Side-chain swaps in a nanobody against a Catenuloplanes indicus PAS domain

The target is a PAS domain S-box-containing protein from Catenuloplanes indicus.

Target sequence: MAAAVMLPAGLSGADAETWLHEAPFGLLAQDDAADPRFVYANRTAQWLFGYDREEFTGLPSRLSAAAADRTARAEFLESVRRNGFVRGYRGLRVTREGRPFWTEDVTVWNLEAGQAALIPRWTDA

Starting nanobody, numbered sequentially: DVQLVESGGGLVQPGGSLRLSCAASESISRIPIMAWYRQGPGEQRELVAVILLDGRTGYADSVKGRFTISRDNAKNMVYLLMSNLRPEDTAVYYCNRIFGGPWGQGTQVTVSS

Predicted structure:
């Protein structure tokens, strides 16, 4: 659906992508721009943050974090850039409507051009 | 970049089995989601199986129940055990990480009676 030019390599409109898209965990990817923007969000992430695919694509990823947490998040993501991979991250996030919630046990890792996150659990703030 | 070398393909009869292997140049213990893809003649590459660090797996409906993905993080290996193979499974098979970069050469699986 989305043109191949917009999506990260390795995800296309094949049947197998449905499993990842509908998995019970959130899956996100962002580019490596100075102000990184989301380039992929699976269905669980869309539901969790309250953005549909079109709204998520191109959204500055920092806006999905609570304002007070954005500096700490930026420092965390920089540490992922240096180390390649971090597990067990807990972040205070916000939905499109501004509702705060925690993402728990998040794994964040480097891509060739950007970073990805897997969100297995979340709790009310 | 992670370099990936696929092997284990071949010519098999319908109903046969093959075990594909994927050797990675870097530690896969730092790669949360590894996957097998395949690309048949004239088709787009499709994701057929994924495996997470915690061992959870996912499969395309077309291969569920017949294929098993596994990973050995200590050996930097990912495997795809394929059973009850059918002609429609004929493809070049590739491993990669989700959202991965460069592709390996793949390994050809041909199912023909």
């Amino acid at each position: 659906m989305a043109a191949a030019v917009m999506l990260p390599a390795g995800l296309s409109g094949a049947d197998a992508e449905t499993w990842l898209h509908e998995a019970p965990f959130g899956l996100l990817a962002q580019d490596d721009a100075a102000d990184p923007r989301f380039v992929y969000a699976n269905r669980t992430a869309q539901w969790l943050f309250g953005y549909d695919r079109e709204e998520f694509t191109g959204l500055p990823s920092r806006l999905s974090a609570a304002a007070a947490d954005r500096t700490a998040r930026a420092e965390f993501l920089e540490s992922v850039r240096r180390n390649g991979f971090v597990r067990g991250y807990r972040g205070l996030r916000v939905t499109r409507e501004g509702r705060p919630f925690w993402t728990e046990d998040v794994t964040v890792w480097n891509l060739e051009a950007g970073q990805a996150a897997l969100i297995p659990r979340w709790t009310d703030a | 970049d992670v370099q990936l070398v696929e092997s284990g393909g071949g010519l098999v009869q319908p109903g046969g089995s093959l075990r594909l292997s994927c050797a990675a140049s870097e530690s896969i213990s730092r790669i949360p989601i590894m996957a097998w893809y395949r690309q048949g003649p004239g088709e787009q590459r499709e994701l057929v199986a994924v495996i997470l660090l915690d061992g959870r797996t996912g499969y395309a409906d077309s291969v569920k129940g017949r294929f098993t993905i596994s990973r050995d993080n200590a050996k930097n290996m990912v495997y795809l055990l394929m059973s009850n193979l059918r002609p429609e499974d004929t493809a070049v098979y590739y491993c990669n990480r989700i959202f991965g970069g460069p592709w390996g050469q793949g390994t050809q699986v041909t199912v023909s009676s």

All structures and binding effects here are model predictions, not experimental findings.

Round 1 paired R30N with T57A. In the binder's CDR1, Arg30 hydrogen-bonded to the backbone of target Asn83 and packed on Phe85, while Thr57 in CDR2 grazed target Trp19. The variant was predicted to lose affinity against the starting design, which stayed the reference. Asn30 kept Phe85 but lost the hydrogen bond, probably for lack of reach.

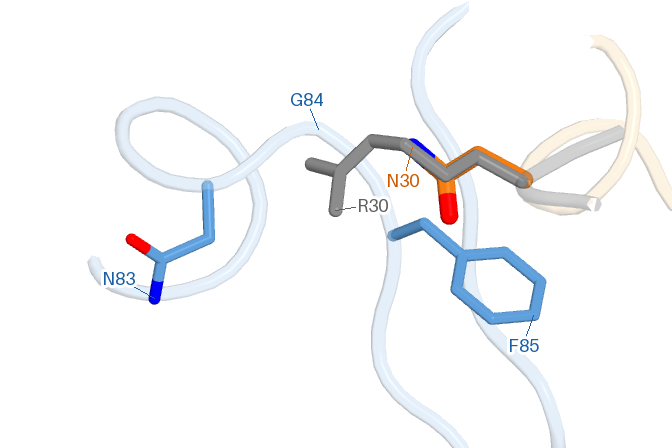
R30N near target Asn83 and Phe85, with the old side chain gray, the new one orange and target residues blue. Each close-up shows one of several predicted models, with close polar atoms joined by dashes; some don't hold up in repeat predictions, and the text doesn't count them.

Round 2 tried L53I and R56T in CDR2, where Leu53 rested on target Phe85 and Arg56 brushed Phe25. Predicted affinity decreased. Ile53 kept Phe85 and added Arg87, while Thr56 made no lasting contact. The shorter threonine or isoleucine's different branching may have been responsible.

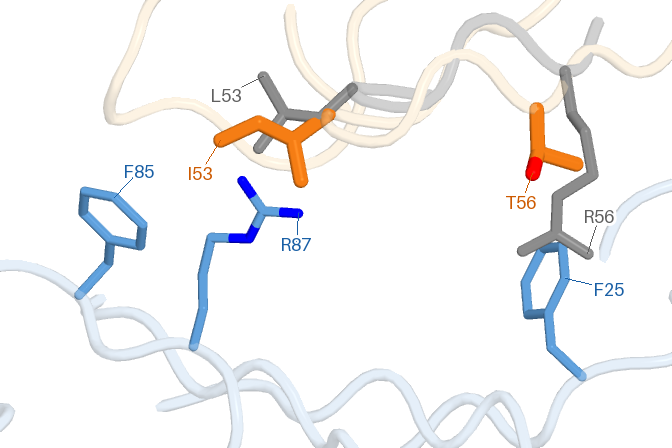
L53I and R56T with target Phe25, Phe85 and Arg87.

Round 3 made P32K and I33L in CDR1. Pro32 sat against the target's Phe85, Thr107 and Trp109, and Ile33 against Leu118. Modelled affinity appeared far lower than the reference's, and no reliable binding mode emerged. A flexible, charged lysine plausibly suited that aromatic patch less than proline's compact ring.

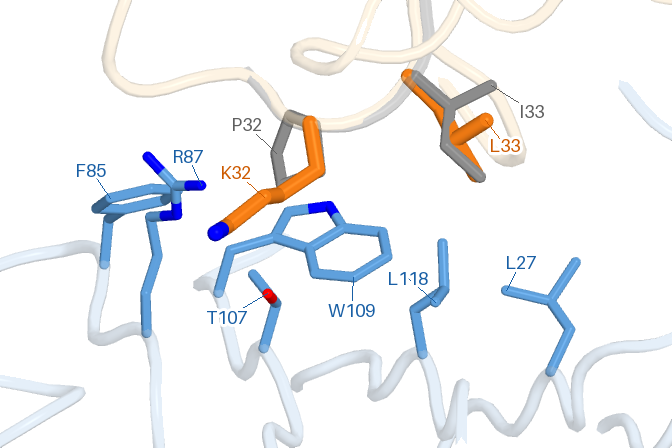
P32K and I33L, overlaid on the earlier pose, near target Phe85, Thr107, Trp109 and Leu118.

Round 4 combined T57S and G100I. Thr57 only skimmed target Trp19, and Gly100 in CDR3 had no consistent partner. The predicted call was far worse, with no dependable pose. The old contacts do not explain this, though a branched isoleucine may have distorted the loop.

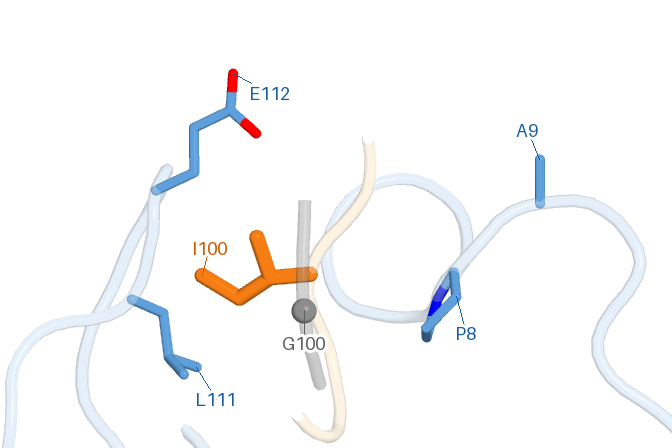
G100I with target Pro8, Leu111 and Glu112.

Round 5 tested R30E and G58I, replacing the arginine bonded to target Asn83 and a CDR2 glycine that grazed Trp19. The prediction placed the pair far below the reference. Ile58 packed on target Trp19 and Phe25, but Glu30 lost the hydrogen bond, and binder Leu47, Val50 and Leu53 came off target Ala16, Leu20 and Phe85, respectively. Glutamate cannot donate to a backbone carbonyl, and the added bulk may have displaced neighbors.

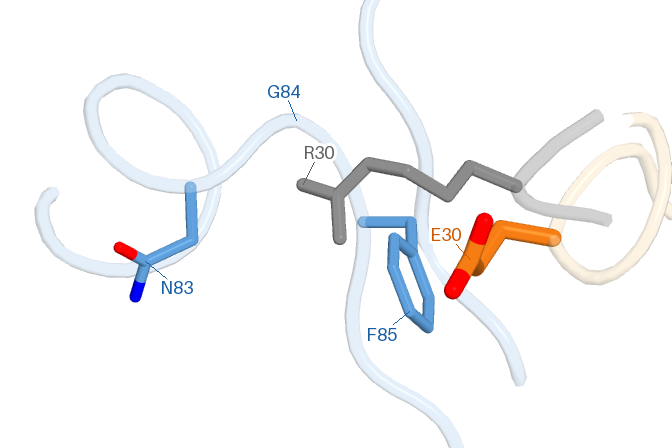
R30E with target Asn83 and Phe85.

Round 6 made F99L and G100A in CDR3. Phe99 was nestled among the target's Pro8, Leu11, Leu27, Ala29, Tyr40, Leu111 and Ala116, while Gly100 had no regular contact. The variant was predicted to lose much of its affinity and could not be placed reliably. Leucine likely underfilled this hydrophobic pocket, although alanine may have contributed.

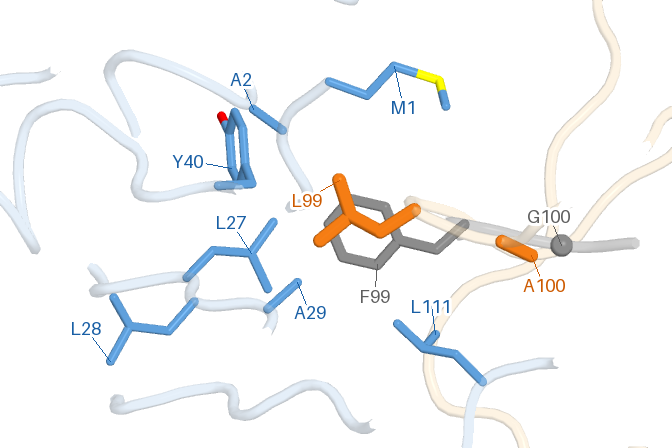
F99L and G100A with target Leu27, Ala29, Tyr40 and Leu111.

Round 7 paired L53V with F99M, changing the binder's contact with target Phe85 and the same pocket residue. Computed affinity decreased sharply, again without a trustworthy pose. Methionine is hydrophobic too, so the pocket may need a flat ring, though valine also shortened position 53.

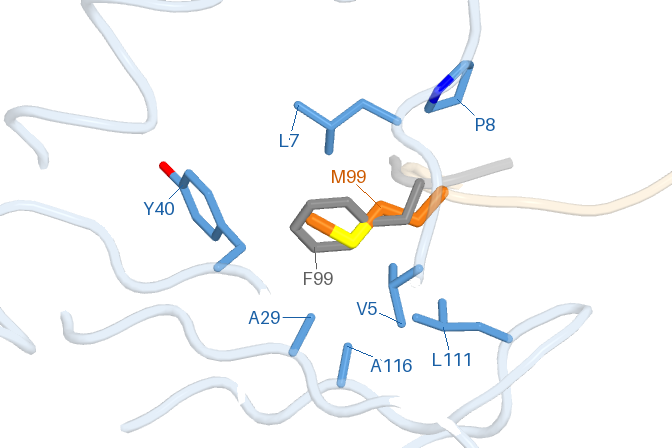
F99M with target Pro8, Ala29, Tyr40 and Leu111.

Round 8 tried R30S and T57I. Arg30 engaged target Asn83 and Phe85, and Thr57 lay at the edge of Trp19. Predicted affinity seemed lower than the reference's. Ile57 added no packing, Ser30 lost the hydrogen bond, and binder Pro32 slipped off Phe85. Every Arg30 replacement had forfeited that bond, suggesting a need for a long donor, though none was tested alone.

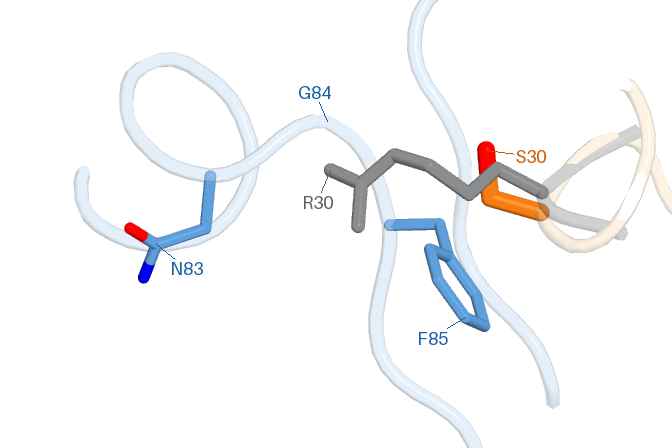
R30S with target Asn83 and Phe85.

Round 9 combined Y59M in CDR2 with P102G in CDR3. Tyr59 lightly touched target Trp19, as Pro102 did Glu112. The predicted call was better, and this became the reference. Met59 only brushed target Asp15 and Ala16, but the backbones of binder Gly101 and Gly102 now hydrogen-bonded to Glu112. Removing proline frees a backbone NH and loosens the loop, which may explain the gain.

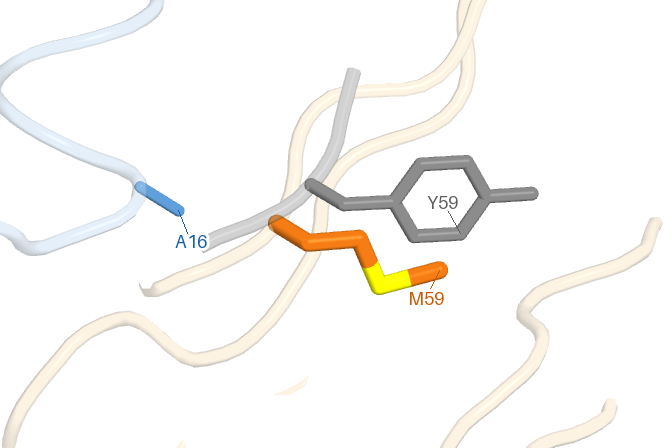
Y59M with target Ala16.

Round 10 made L52G and T57G. In the new reference, Leu52 packed on target Trp19 and Phe25, and Thr57 still grazed Trp19. Modelling placed the variant far below that reference. Gly52 held no stable contact, the pose shifted, and binder Leu47, Arg56 and Ala60 left target Glu17, Phe25 and Asp15, respectively. Stripping away the leucine probably removed a hydrophobic support for CDR2.

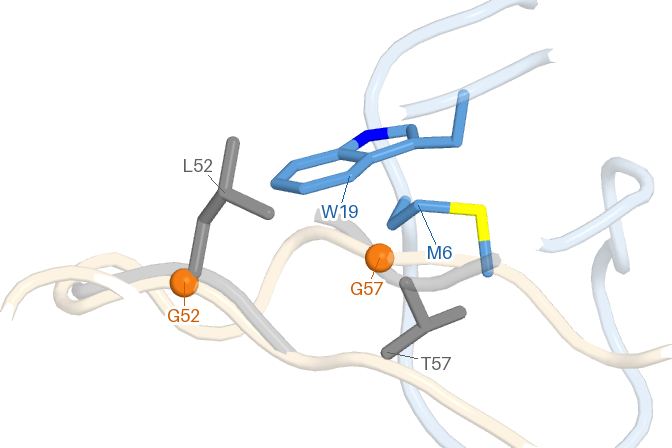
L52G and T57G near target Met6 and Trp19, with the old binder overlaid on the new pose.

Round 11 tested L53I with the reversion M59Y. Leu53 lay on target Phe85, and Met59 skimmed Asp15 and Ala16. The variant was predicted to lose affinity. Ile53 traded Phe85 for Arg87, and Tyr59 made only glancing contact. The CDR3 backbone bonds to target Glu112 also vanished, hinting that they depended on how the whole binder sat.

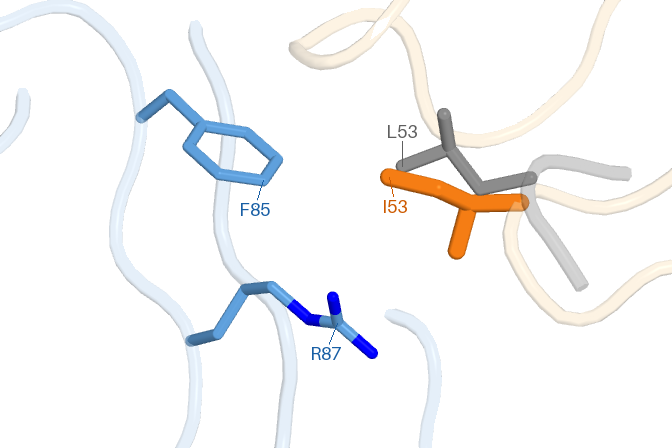
L53I with target Phe85 and Arg87.

Round 12 made I98Y and G100R in CDR3, where Ile98 packed on target Leu20 and Gly100 just reached Glu112. Predicted affinity increased, and the variant became the reference. Tyr98 kept Leu20 while packing on and hydrogen-bonding to target Glu17. Arg100 formed a salt bridge with Glu112, although the glycine backbone bonds were lost. Binder Ile33 and Tyr37 also picked up target Trp109 and Met6, respectively. Both new side chains offered donors to acidic partners, a likely source of the gain.

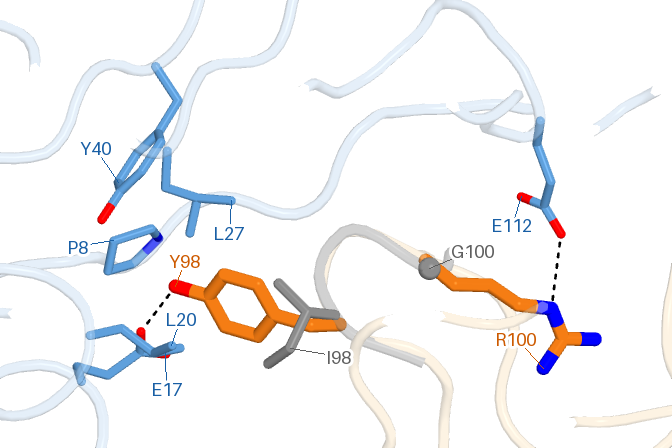
I98Y and G100R with target Glu17, Leu20 and Glu112.

Round 13 paired R97I with G101P in CDR3. Arg97 hydrogen-bonded to the backbone of target Asn110, and Gly101 brushed Met1, Ala4, Met6 and Glu112. Modelled affinity appeared far lower than the reference's, with no convincing pose. Isoleucine's side chain cannot hydrogen-bond and proline restricts the backbone, so either could have unsettled the loop.

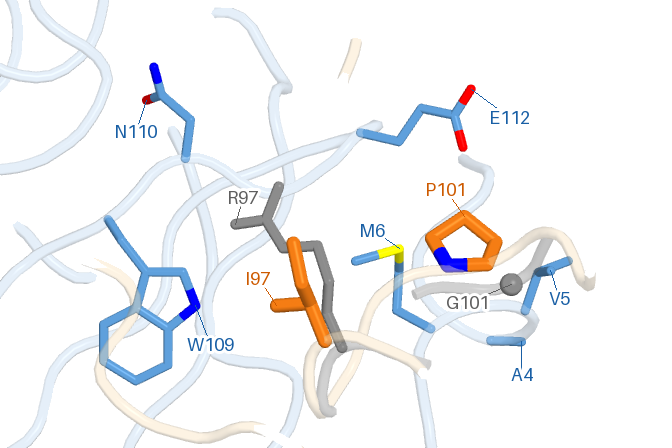
R97I and G101P with target Met6, Asn110 and Glu112.

Round 14 tried the reversions M59Y and Y98I. Met59 grazed target Ala16, while Tyr98 engaged Glu17 and Leu20. The predicted call was far worse. Ile98 kept only Leu20, binder Ile33 lost target Leu27 and Trp109, and binder Tyr37 lost Met6. Arg100 was evidently not enough, and the tyrosine at 98 may have helped seat its neighbors, though position 59 changed too.

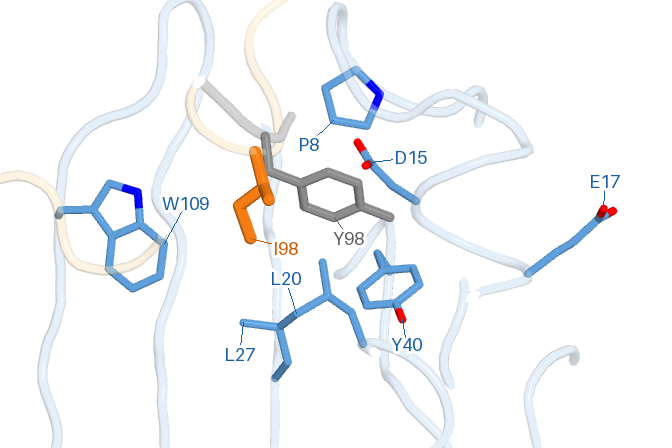
Y98I with target Glu17, Leu20 and Trp109.

Round 15 combined G58P and Y98N. Gly58 skimmed target Ala16 and Trp19, and Tyr98 spanned Glu17 and Leu20. The prediction put the pair far below the reference and yielded no reliable pose. Asparagine is polar but probably too short to serve both partners, and proline may have strained CDR2.

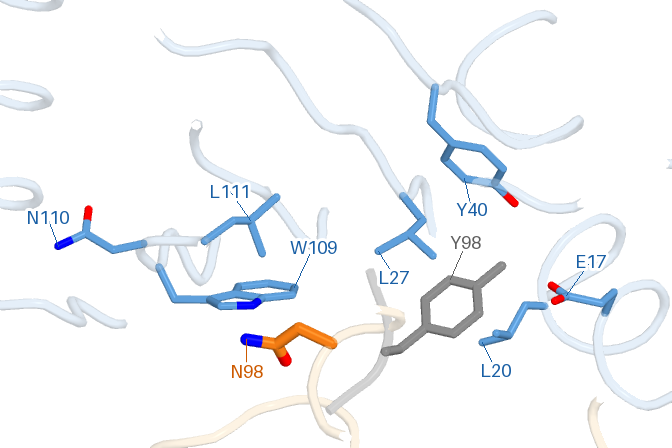
Y98N, overlaid on the earlier pose, near target Glu17 and Leu20.

Round 16 made P32M and F99N. Pro32 lay against target Phe85, Thr107 and Trp109. Phe99 packed among target Val5, Leu27, Ala29, Tyr40, Leu111 and Ala116, and its backbone bonded to that of Met6. The variant was predicted to lose affinity heavily, with no credible placement. A small polar amide likely suited the greasy pocket poorly, and methionine lacked proline's rigidity.

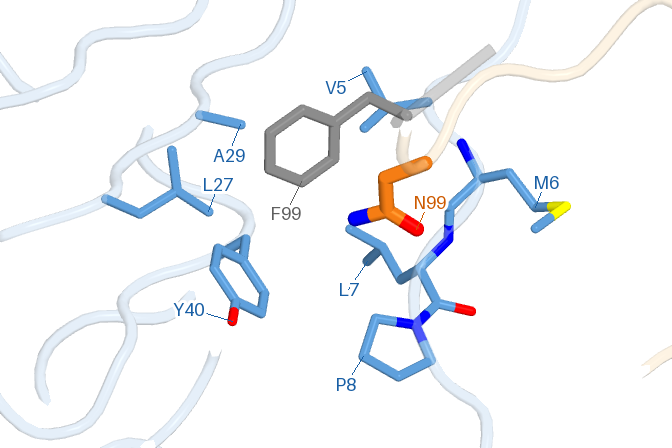
F99N, overlaid on the earlier pose, near target Val5, Leu27, Ala29 and Tyr40.

The best design came from round 12 and carried Y59M, I98Y, G100R and P102G. It had a confidently modelled interface and was predicted to bind far better than the start.

Final sequence: DVQLVESGGGLVQPGGSLRLSCAASESISRIPIMAWYRQGPGEQRELVAVILLDGRTGMADSVKGRFTISRDNAKNMVYLLMSNLRPEDTAVYYCNRYFRGGWGQGTQVTVSS

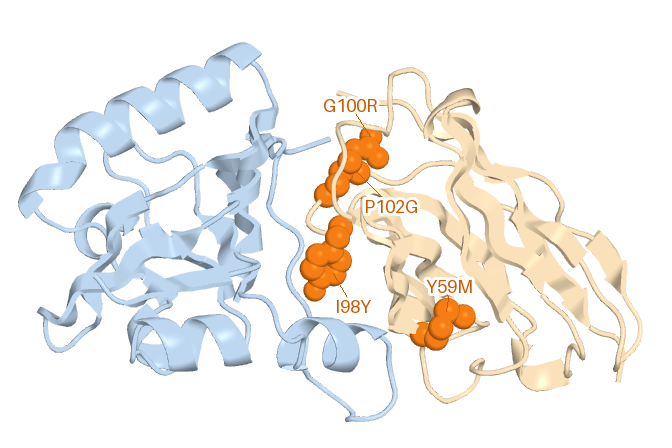
The final complex, with the target pale blue, the binder pale orange and side chains differing from the start as orange spheres.

The predictions favor a CDR3 with Phe99 in the target's hydrophobic pocket around Leu27, Tyr40 and Leu111, flanked by hydrogen-bond donors: Arg97 for the Asn110 backbone, Tyr98 for Glu17 and Arg100 for Glu112. In CDR1 they favor long Arg30 reaching the target's Asn83 backbone and compact Pro32 against Phe85 and Trp109. In CDR2 they favor hydrophobic Leu52 on target Trp19 and Phe25, and Leu53 on Phe85. Met59 and Gly102 helped as a pair.

Swaps came in pairs, so individual blame is uncertain. Still, the predictions argue against nonaromatic residues at binder position 99, shorter side chains at 30, 52 or 98, beta-branched ones at 53, and replacing Pro32 or Gly58.